# A minibinder for dephospho-CoA kinase, mutation by mutation

Target, dephospho-CoA kinase: MKILCIVGMPGSGKTIVSDKAKQLGIFTLTIDDIVREEMQKKGVIYTQDNEKKMRDWFYNNKRELMRRMTDKITQLNPNKIVIEGLKSPNQIQDLKNRLYGEELSILAVHSSPEVRLMRQKSLYERKGFILGEGDKTEIEMGTPELISMADHLIVNEGNLPEFRKTVKDKLIELLNIDVKG

Starting binder: QDFKSEEDAKKAVEEIIDLFKKDKDLSEEEVKKKIEEIFKKHGYENKNLADNLANLSDNGKKKAKTPDEKAKYMKSLKGVKVQLLAMLSFMKLQ

Backbone model:
């Protein structure tokens, strides 16, 4: 099994990478997939507040999160999978330990703090976000250290068409995707 | 080319899971062609996804030799369905 983990600070464009992987027909697993599945199982009505509470619970219960994620990966048993939503080096190490012998690599998505801040401002008026708070939380989780462990890096500095092409080319390369059809 | 509707995408997923449940000696290539036909019926085209789904099914069947392993494979198809719906961005919590 080839496993590609997508990492990066909030607002870097990780979702663009995972969405392109889906479009290319690659199985993708996110933390939000696990959160939404658990909400559905427990009959919790989908709201932003309820999703946030469930997500916070999984991030405070990392061992259970990693067990659930690993169980889904092994049950699915794909040749290739993209993982998004891991925040810390300990989560990557736990994934490697639970999936011993599988090929795992890390792709970091980088945007400068200024660019990421500008993207967050577009959400400010709609969601009541506190500007820059997401960065503090992810720094505390160890996301910058996780990024430093990356095997590959792509940069997203505001030219979306160019970035989307870079993402497509990188995914094809890293996952050995046959693009002839 | 995208699915005609969200309902068509859900139907396509159900038809693919039903294909995987059937006890057939179809080759991986035959399964791929059937998935491509299901996609086309619903207005969708993704040959790479059809190939990856066919490969996933073929690998699962090859590992499922005992009755217990076959039961585990059949149970795993619920997870495949959920993940495939999530991948196609049509499953949302209310």
């Amino acid at each position: 099994m080839k496993i590609l983990c997508i990492v990066g600070m909030p607002g870097s464009g990780k979702t663009i990478v995972s969405d392109k992987a889906k479009q290319l027909g690659i199985f993708t697993l996110t933390i939000d997939d696990i959160v939404r599945e658990e909400m559905q199982k427990k009959g919790v009505i989908y709201t932003q507040d309820n999703e946030k509470k469930m997500r916070d619970w999984f991030y405070n219960n990392k061992r259970e999160l990693m067990r659930r994620m690993t169980d889904k990966i092994t049950q699915l048993n794909p040749n290739k999978i993209v993982i998004e939503g891991l925040k810390s080096p300990n989560q990557i190490q736990d994934l490697k330990n639970r999936l011993y012998g599988e090929e795992l690599s890390i792709l970091a998505v980088h945007s400068s703090p200024e660019v990421r801040l500008m993207r967050q401002k577009s959400l400010y008026e709609r969601k009541g976000f506190i500007l820059g708070e997401g960065d503090k939380t992810e720094i505390e989780m160890g996301t910058p250290e996780l990024i430093s462990m990356a095997d590959h890096l792509i940069v997203n500095e505001g030219n979306l068409p160019e970035f989307r092409k870079t993402v497509k080319d990188k995914l094809i390369e890293l996952l050995n995707i046959d693009v002839k059809g | 080319q995208d699915f005609k509707s969200e309902e068509d995408a859900k139907k396509a997923v159900e038809e693919i899971i039903d294909l995987f449940k059937k006890d057939k000696d179809l080759s991986e290539e035959e399964v791929k062609k059937k998935i491509e036909e299901i996609f086309k019926k619903h207005g969708y085209e993704n040959k790479n996804l059809a190939d990856n789904l066919a490969n996933l099914s073929d690998n699962g069947k090859k590992k499922a030799k005992t009755p217990d392993e076959k039961a585990k494979y059949m149970k795993s198809l619920k997870g495949v369905k959920v993940q495939l719906l999530a991948m196609l961005s049509f499953m949302k919590l209310q």

All structures and outcomes here were computed, not measured, so any statement about binding is a prediction.

## 1. M87Y

The binder's Met87, on helix 4, lay against target Lys22, Gly25, Ile26 and Phe27. Tyrosine there was strongly disfavored by the calculation. No reliable binding arrangement emerged, perhaps because a rigid ring could not follow a surface that flexible methionine fitted.

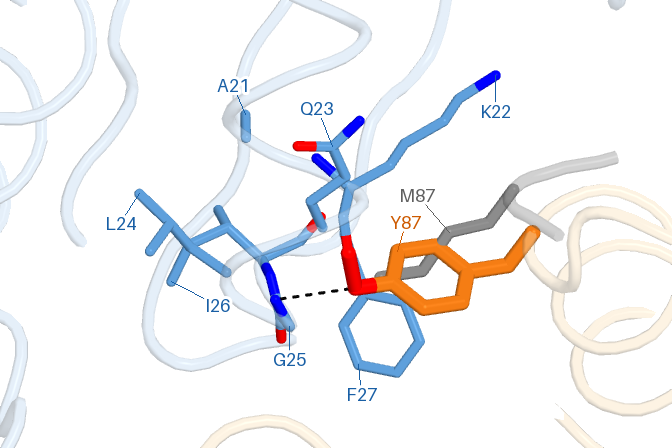
M87Y near target Lys22 and Gly25 to Phe27, with the old side chain gray, the new one orange and target residues blue. In every panel, a dashed line is a polar contact in that particular model; the text goes by what most predictions agree on, which may be fewer bonds.

## 2. V80I/M87L/L93F

Along binder helix 4, Val80 touched target Leu76, Met87 covered the patch from Lys22 to Phe27, and Leu93 had no lasting partner. The predicted effect was negative. Ile80 kept its contact and Phe93 found none, while Leu87 reached only Phe27. Binder Gln83 also met Phe27 but lost a hydrogen bond to target Asp33. Reduced coverage at 87 was a plausible cause, though not an isolated one.

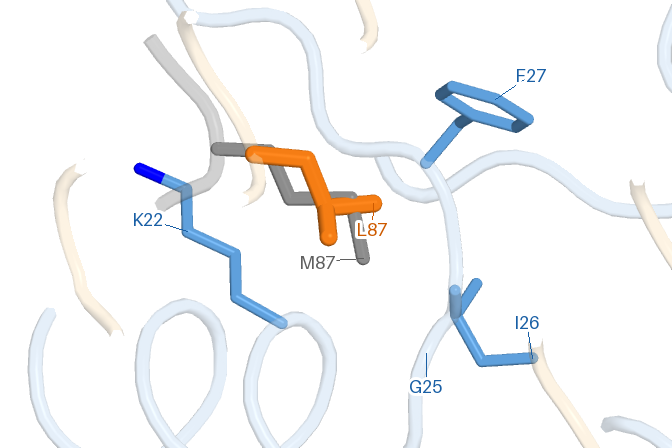
M87L beside target Lys22, Gly25, Ile26 and Phe27.

## 3. V80E/L93M/Q94I

Of these binder residues, only Val80 regularly met the target, at Leu76. The set was predicted to destabilize the complex severely, leaving no trustworthy pose. A charge beside leucine may have been costly, but the mutations could not be judged separately.

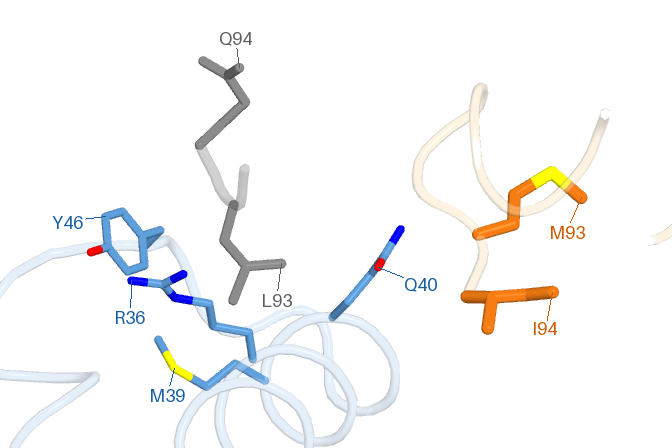
L93M/Q94I laid onto the earlier design's pose, with target Arg36, Met39, Gln40 and Tyr46.

## 4. E14D/N55Y/A86K

Binder Glu14, on helix 1, was away from the interface; Asn55, on helix 3, hydrogen-bonded to target Asn79; and Ala86, on helix 4, grazed Lys22 and Asp33. The predicted effect was positive, and this candidate became the working design.

Asp14 remained out of contact. Tyr55 rested against target Pro78 and Asn79, while Lys86 formed a salt bridge with Asp33 and hydrogen-bonded to Thr28. Elsewhere, binder Asn52 bonded to Asn79, and Phe90 and Met91 reached Gln23, although the Val80 contact and Gln83's bond to Asp33 disappeared. Both the ring against proline and the charge pair could have helped.

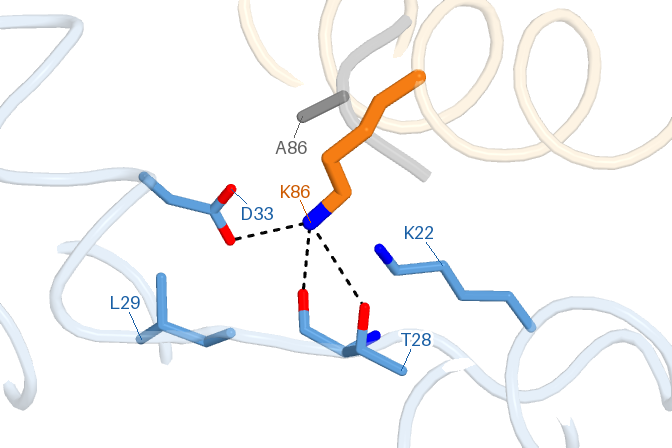
A86K with target Lys22, Thr28, Leu29 and Asp33.

## 5. Y55F/K86A/M87F

Binder Tyr55 touched target Pro78 and Asn79, Lys86 engaged Thr28 and Asp33, and Met87 held its original patch. The calculation heavily disfavored this combination. Phe55 preserved the tyrosine's contacts, but Ala86 had none and Phe87 missed Gly25. Binder Phe90 and Met91 also left target Gln23. The missing salt bridge and the ring at 87 were both likely contributors.

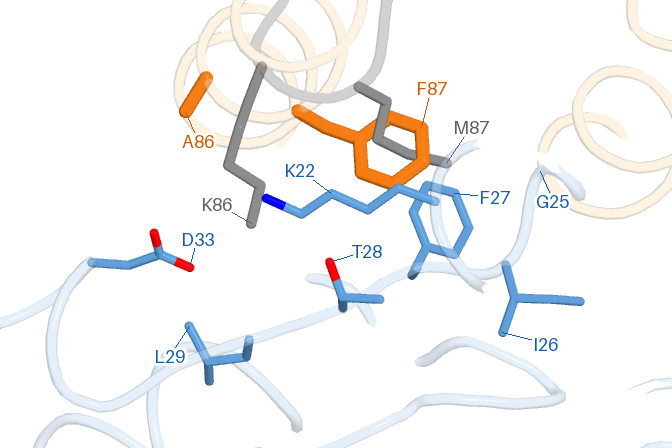
M87F/K86A near target Lys22, Phe27, Thr28 and Asp33.

## 6. L56V

Leu56, on binder helix 3, contacted target Phe27 and Leu76. Valine was predicted to stabilize the complex and was carried into the working design. It kept both partners and added Pro78, suggesting that a shorter hydrophobic side chain let the helix settle more snugly.

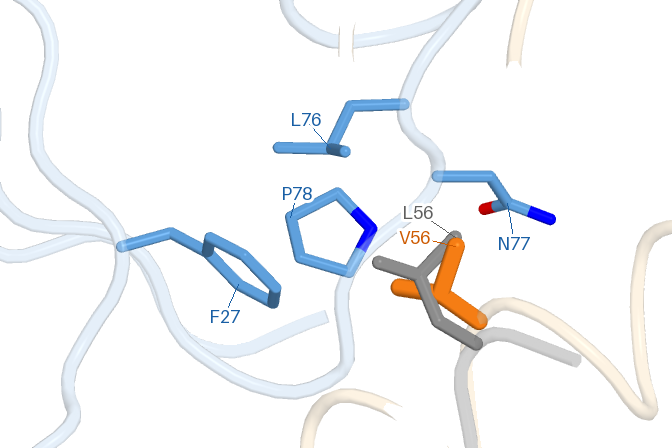
L56V among target Phe27, Leu76, Asn77 and Pro78.

## 7. L53Y

The binder's Leu53, also on helix 3, leaned against target Phe27. The predicted effect of tyrosine was sharply negative. No dependable pose was found, possibly because there was too little room for an aromatic ring.

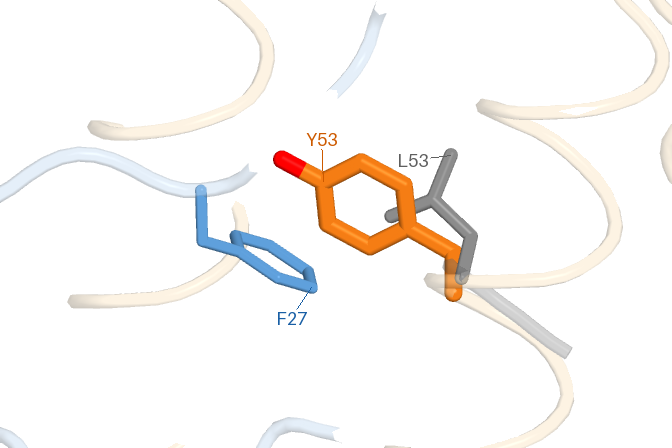
L53Y next to target Phe27.

## 8. D2K

Asp2, in a loop at the binder's N terminus, had no regular target contact. Reversing its charge was predicted to be neutral, so the working design stayed as it was. Lys2 was equally uninvolved, and a new contact between binder Gln94 and target Gln23 brought no evident benefit.

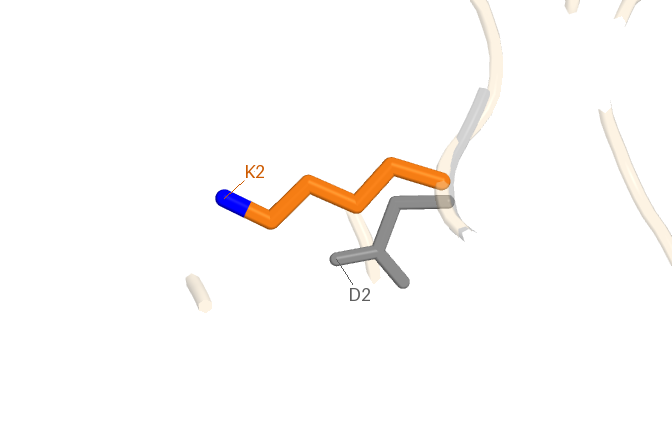
D2K, with no target residue close enough to draw.

## 9. Q83H

Gln83, on binder helix 4, touched target Phe27 and hydrogen-bonded to the Thr28 backbone. The calculation had no real preference, and glutamine was retained. His83 met Leu76 instead, which suggested that the glutamine's contacts were replaceable.

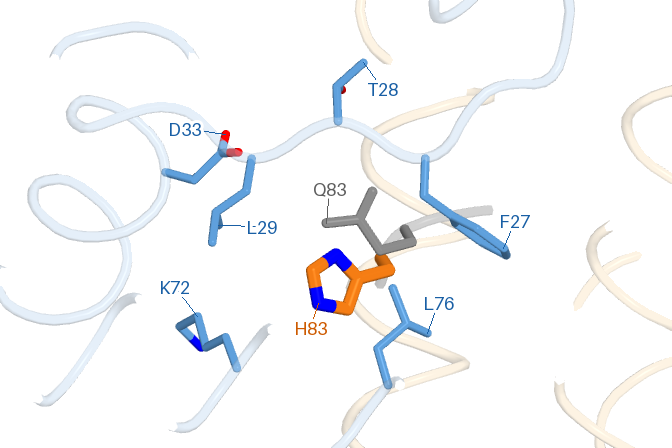
Q83H near target Phe27, Thr28, Asp33 and Leu76.

## 10. D23S

The binder's loop residue Asp23 lay outside the interface. Serine left predicted stability about the same and was not kept. It made no target contact either, although binder Asn59 gained a hydrogen bond to the target Asn77 backbone and Gln83 let go of Phe27 and Thr28.

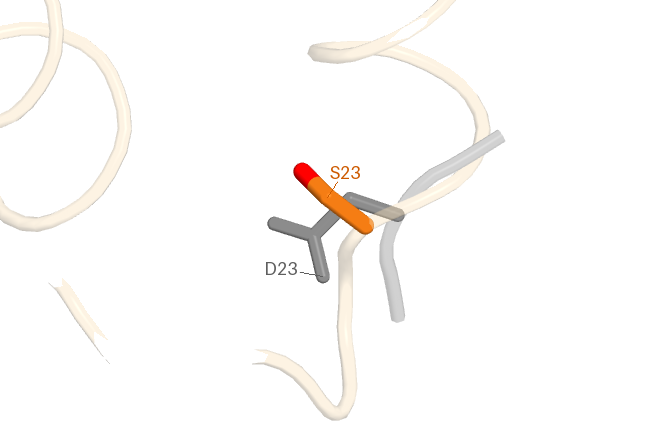
D23S, with no target residue within drawing range.

## 11. F90R

Phe90, late in binder helix 4, sat against target Asp19 in the working design. The predicted effect was negligible, and phenylalanine stayed. Arg90 formed a salt bridge with Asp19 but also approached the positive Lys22, so attraction and repulsion may have canceled. Binder Gln83 lost its Phe27 contact as well.

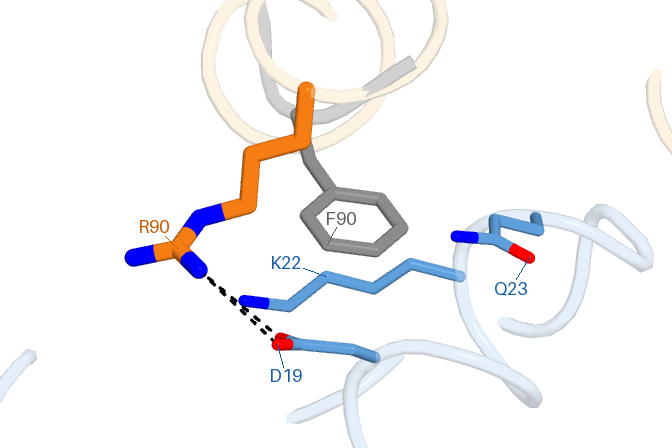
F90R facing target Asp19, Lys22 and Gln23.

## 12. L49F

Leu49, on binder helix 3, covered target Gly25. Phenylalanine was neither favored nor disfavored by the calculation and was not adopted. Its ring reached Phe27 as well as Gly25, showing that an added contact need not improve a prediction.

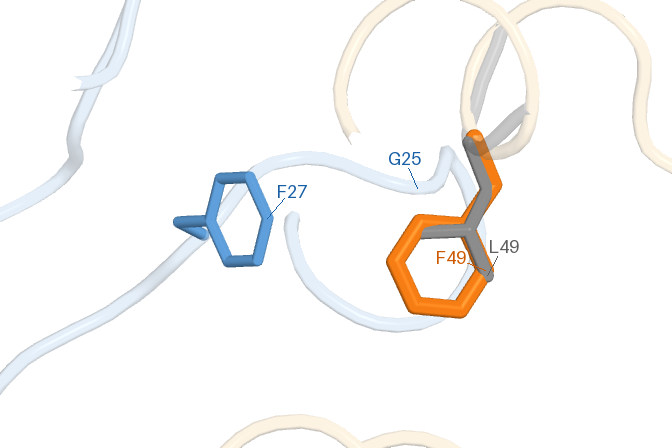
L49F beside target Gly25 and Phe27.

## 13. N52K

Binder Asn52, on helix 3, hydrogen-bonded to the backbone of target Gly25. Lysine was predicted to destabilize the complex greatly, and no credible arrangement was obtained. A short amide suits a close backbone partner; the longer, charged lysine probably could not reproduce that geometry.

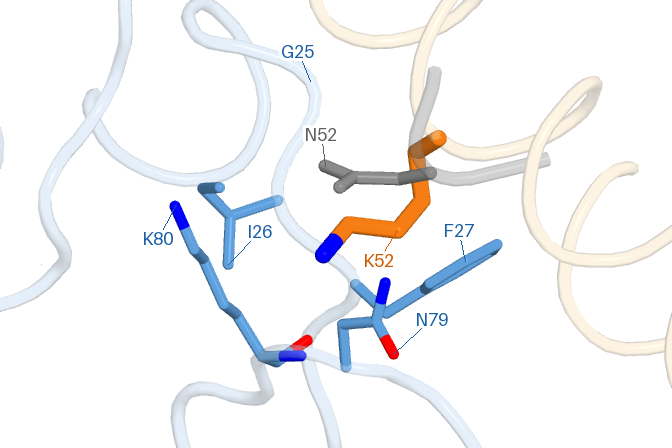
N52K near target Gly25, Phe27, Asn79 and Lys80.

## 14. F90M

This candidate again replaced binder Phe90, the neighbor of target Asp19. Predicted binding hardly moved, leaving the working design unchanged. Met90 touched both Asp19 and Lys22. Together with the arginine result, this suggested a tolerant position.

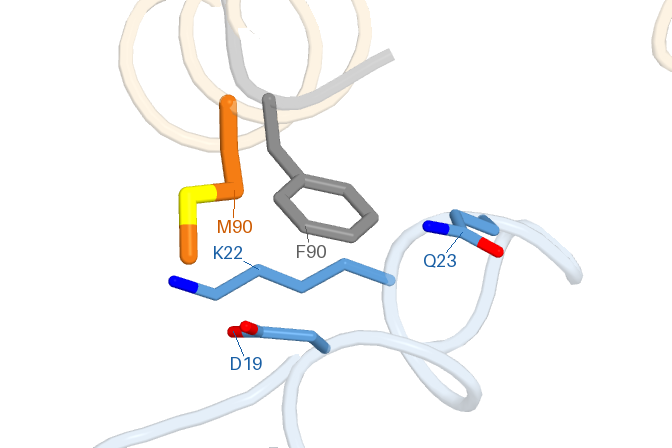
F90M with target Asp19, Lys22 and Gln23.

## 15. N46T/L49K/M91A

The binder's loop residue Asn46 hydrogen-bonded to the backbone of target Gln23, Leu49 covered Gly25, and Met91, on helix 4, touched Gln23. The predicted effect was strongly negative, with no convincing pose. All the mutations disturbed the same short target segment, but their individual costs were unknown.

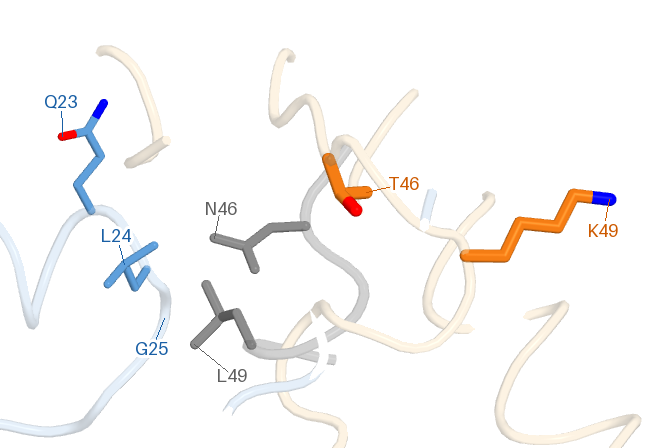
N46T/L49K laid onto the earlier design's pose, beside target Gln23, Leu24 and Gly25.

## 16. L53W/Y55T/F90R

Binder Leu53 met target Phe27, Tyr55 met Pro78 and Asn79, and Phe90 met Asp19. This candidate was strongly disfavored by the calculation. Trp53 still touched Phe27, Thr55 kept only Asn79, and Arg90 lay against Lys22 without a salt bridge. Binder Asn46 and Gln83 lost their hydrogen bonds to the target backbone, despite new contacts from Asn59 and Leu84. Because F90R alone was neutral, bulk at 53 or the lost ring at 55 seemed the likelier cause.

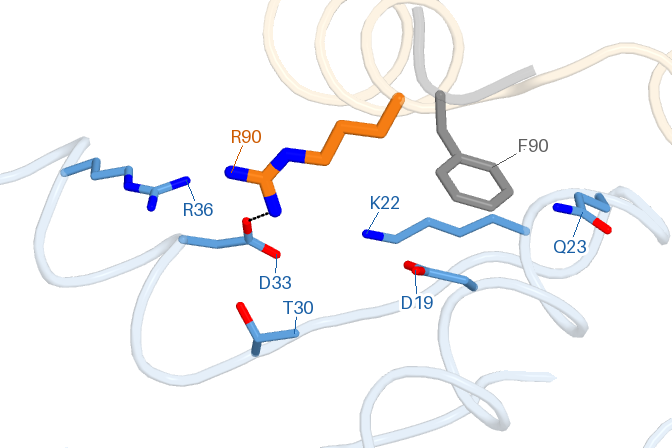
F90R near target Asp19, Lys22, Gln23 and Asp33.

## 17. N48P/E69L/M91S

Asn48, early in binder helix 3, hydrogen-bonded to the target Leu24 backbone and touched Ile177. On helix 4, Glu69 had no target partner and Met91 touched Gln23. A large destabilization of the complex was predicted. Pro48 only brushed the target, Leu69 and Ser91 made no lasting contact, and binder Gln83 left Phe27 and Thr28. Proline cannot donate a hydrogen bond, which may have mattered, though shortening residue 91 could also have contributed.

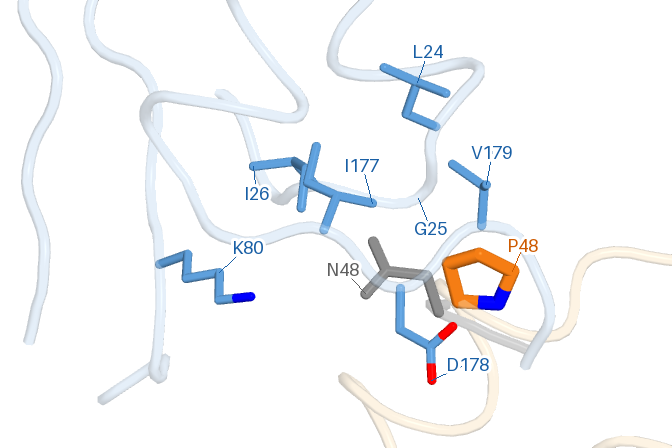
N48P near target Leu24, Gly25, Ile177 and Asp178.

## 18. K75T

Lys75, on binder helix 4, had no persistent target contact. Threonine made essentially no predicted difference and was not retained. It too stayed clear of the target.

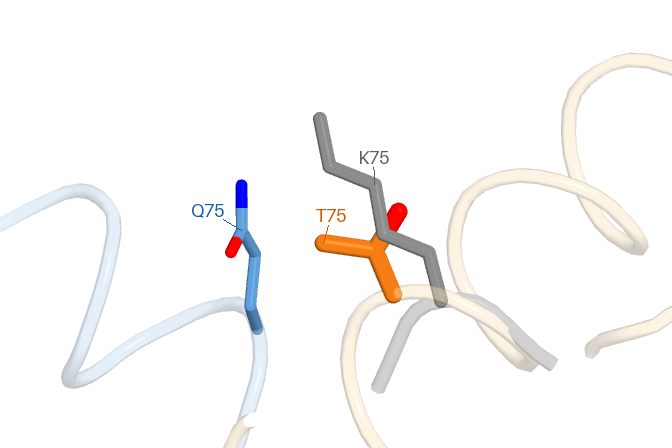
K75T with target Gln75.

## The resulting design

The best design came from candidate 6 and carried E14D/N55Y/L56V/A86K. The calculation favored it by a wide margin over the start and modelled its interface with confidence.

Final binder: QDFKSEEDAKKAVDEIIDLFKKDKDLSEEEVKKKIEEIFKKHGYENKNLADNLAYVSDNGKKKAKTPDEKAKYMKSLKGVKVQLLKMLSFMKLQ

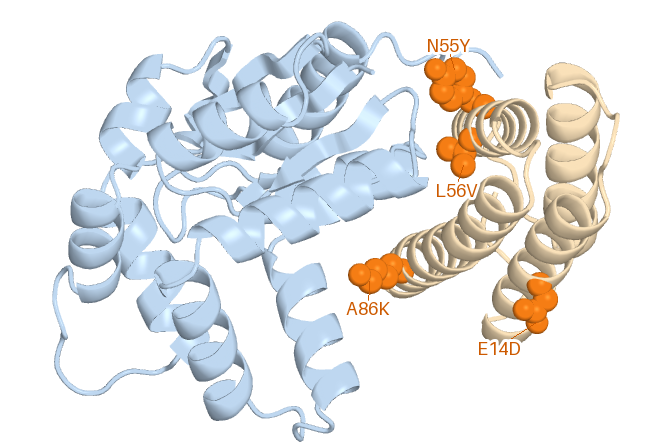
The whole final complex, with the target pale blue, the binder pale orange and side chains that differ from the start as orange spheres.

## What this target wants from a binder

The predictions favored aliphatic side chains around target Phe27: leucine at binder position 53, compact valine at 56 and flexible methionine at 87. They also favored keeping short amides along the target backbone from Gln23 to Gly25. The evidence was direct for binder Asn52, but came only from combined mutations for Asn46 and Asn48.

On either side of this center, the favored design placed a ring at binder position 55 against target Pro78 and Asn79, and a lysine at 86 opposite Asp33. These arrived together, so their separate value remained uncertain. Binder positions 49, 83 and 90 accepted the single substitutions tried without predicted gain, as did the noncontacting 2, 23 and 75.

The predictions argued most clearly against aromatic rings at binder positions 53 and 87 and lysine at 52. Less certainly, they discouraged proline at 48, a charge at 49 or 80, and shortening Met91.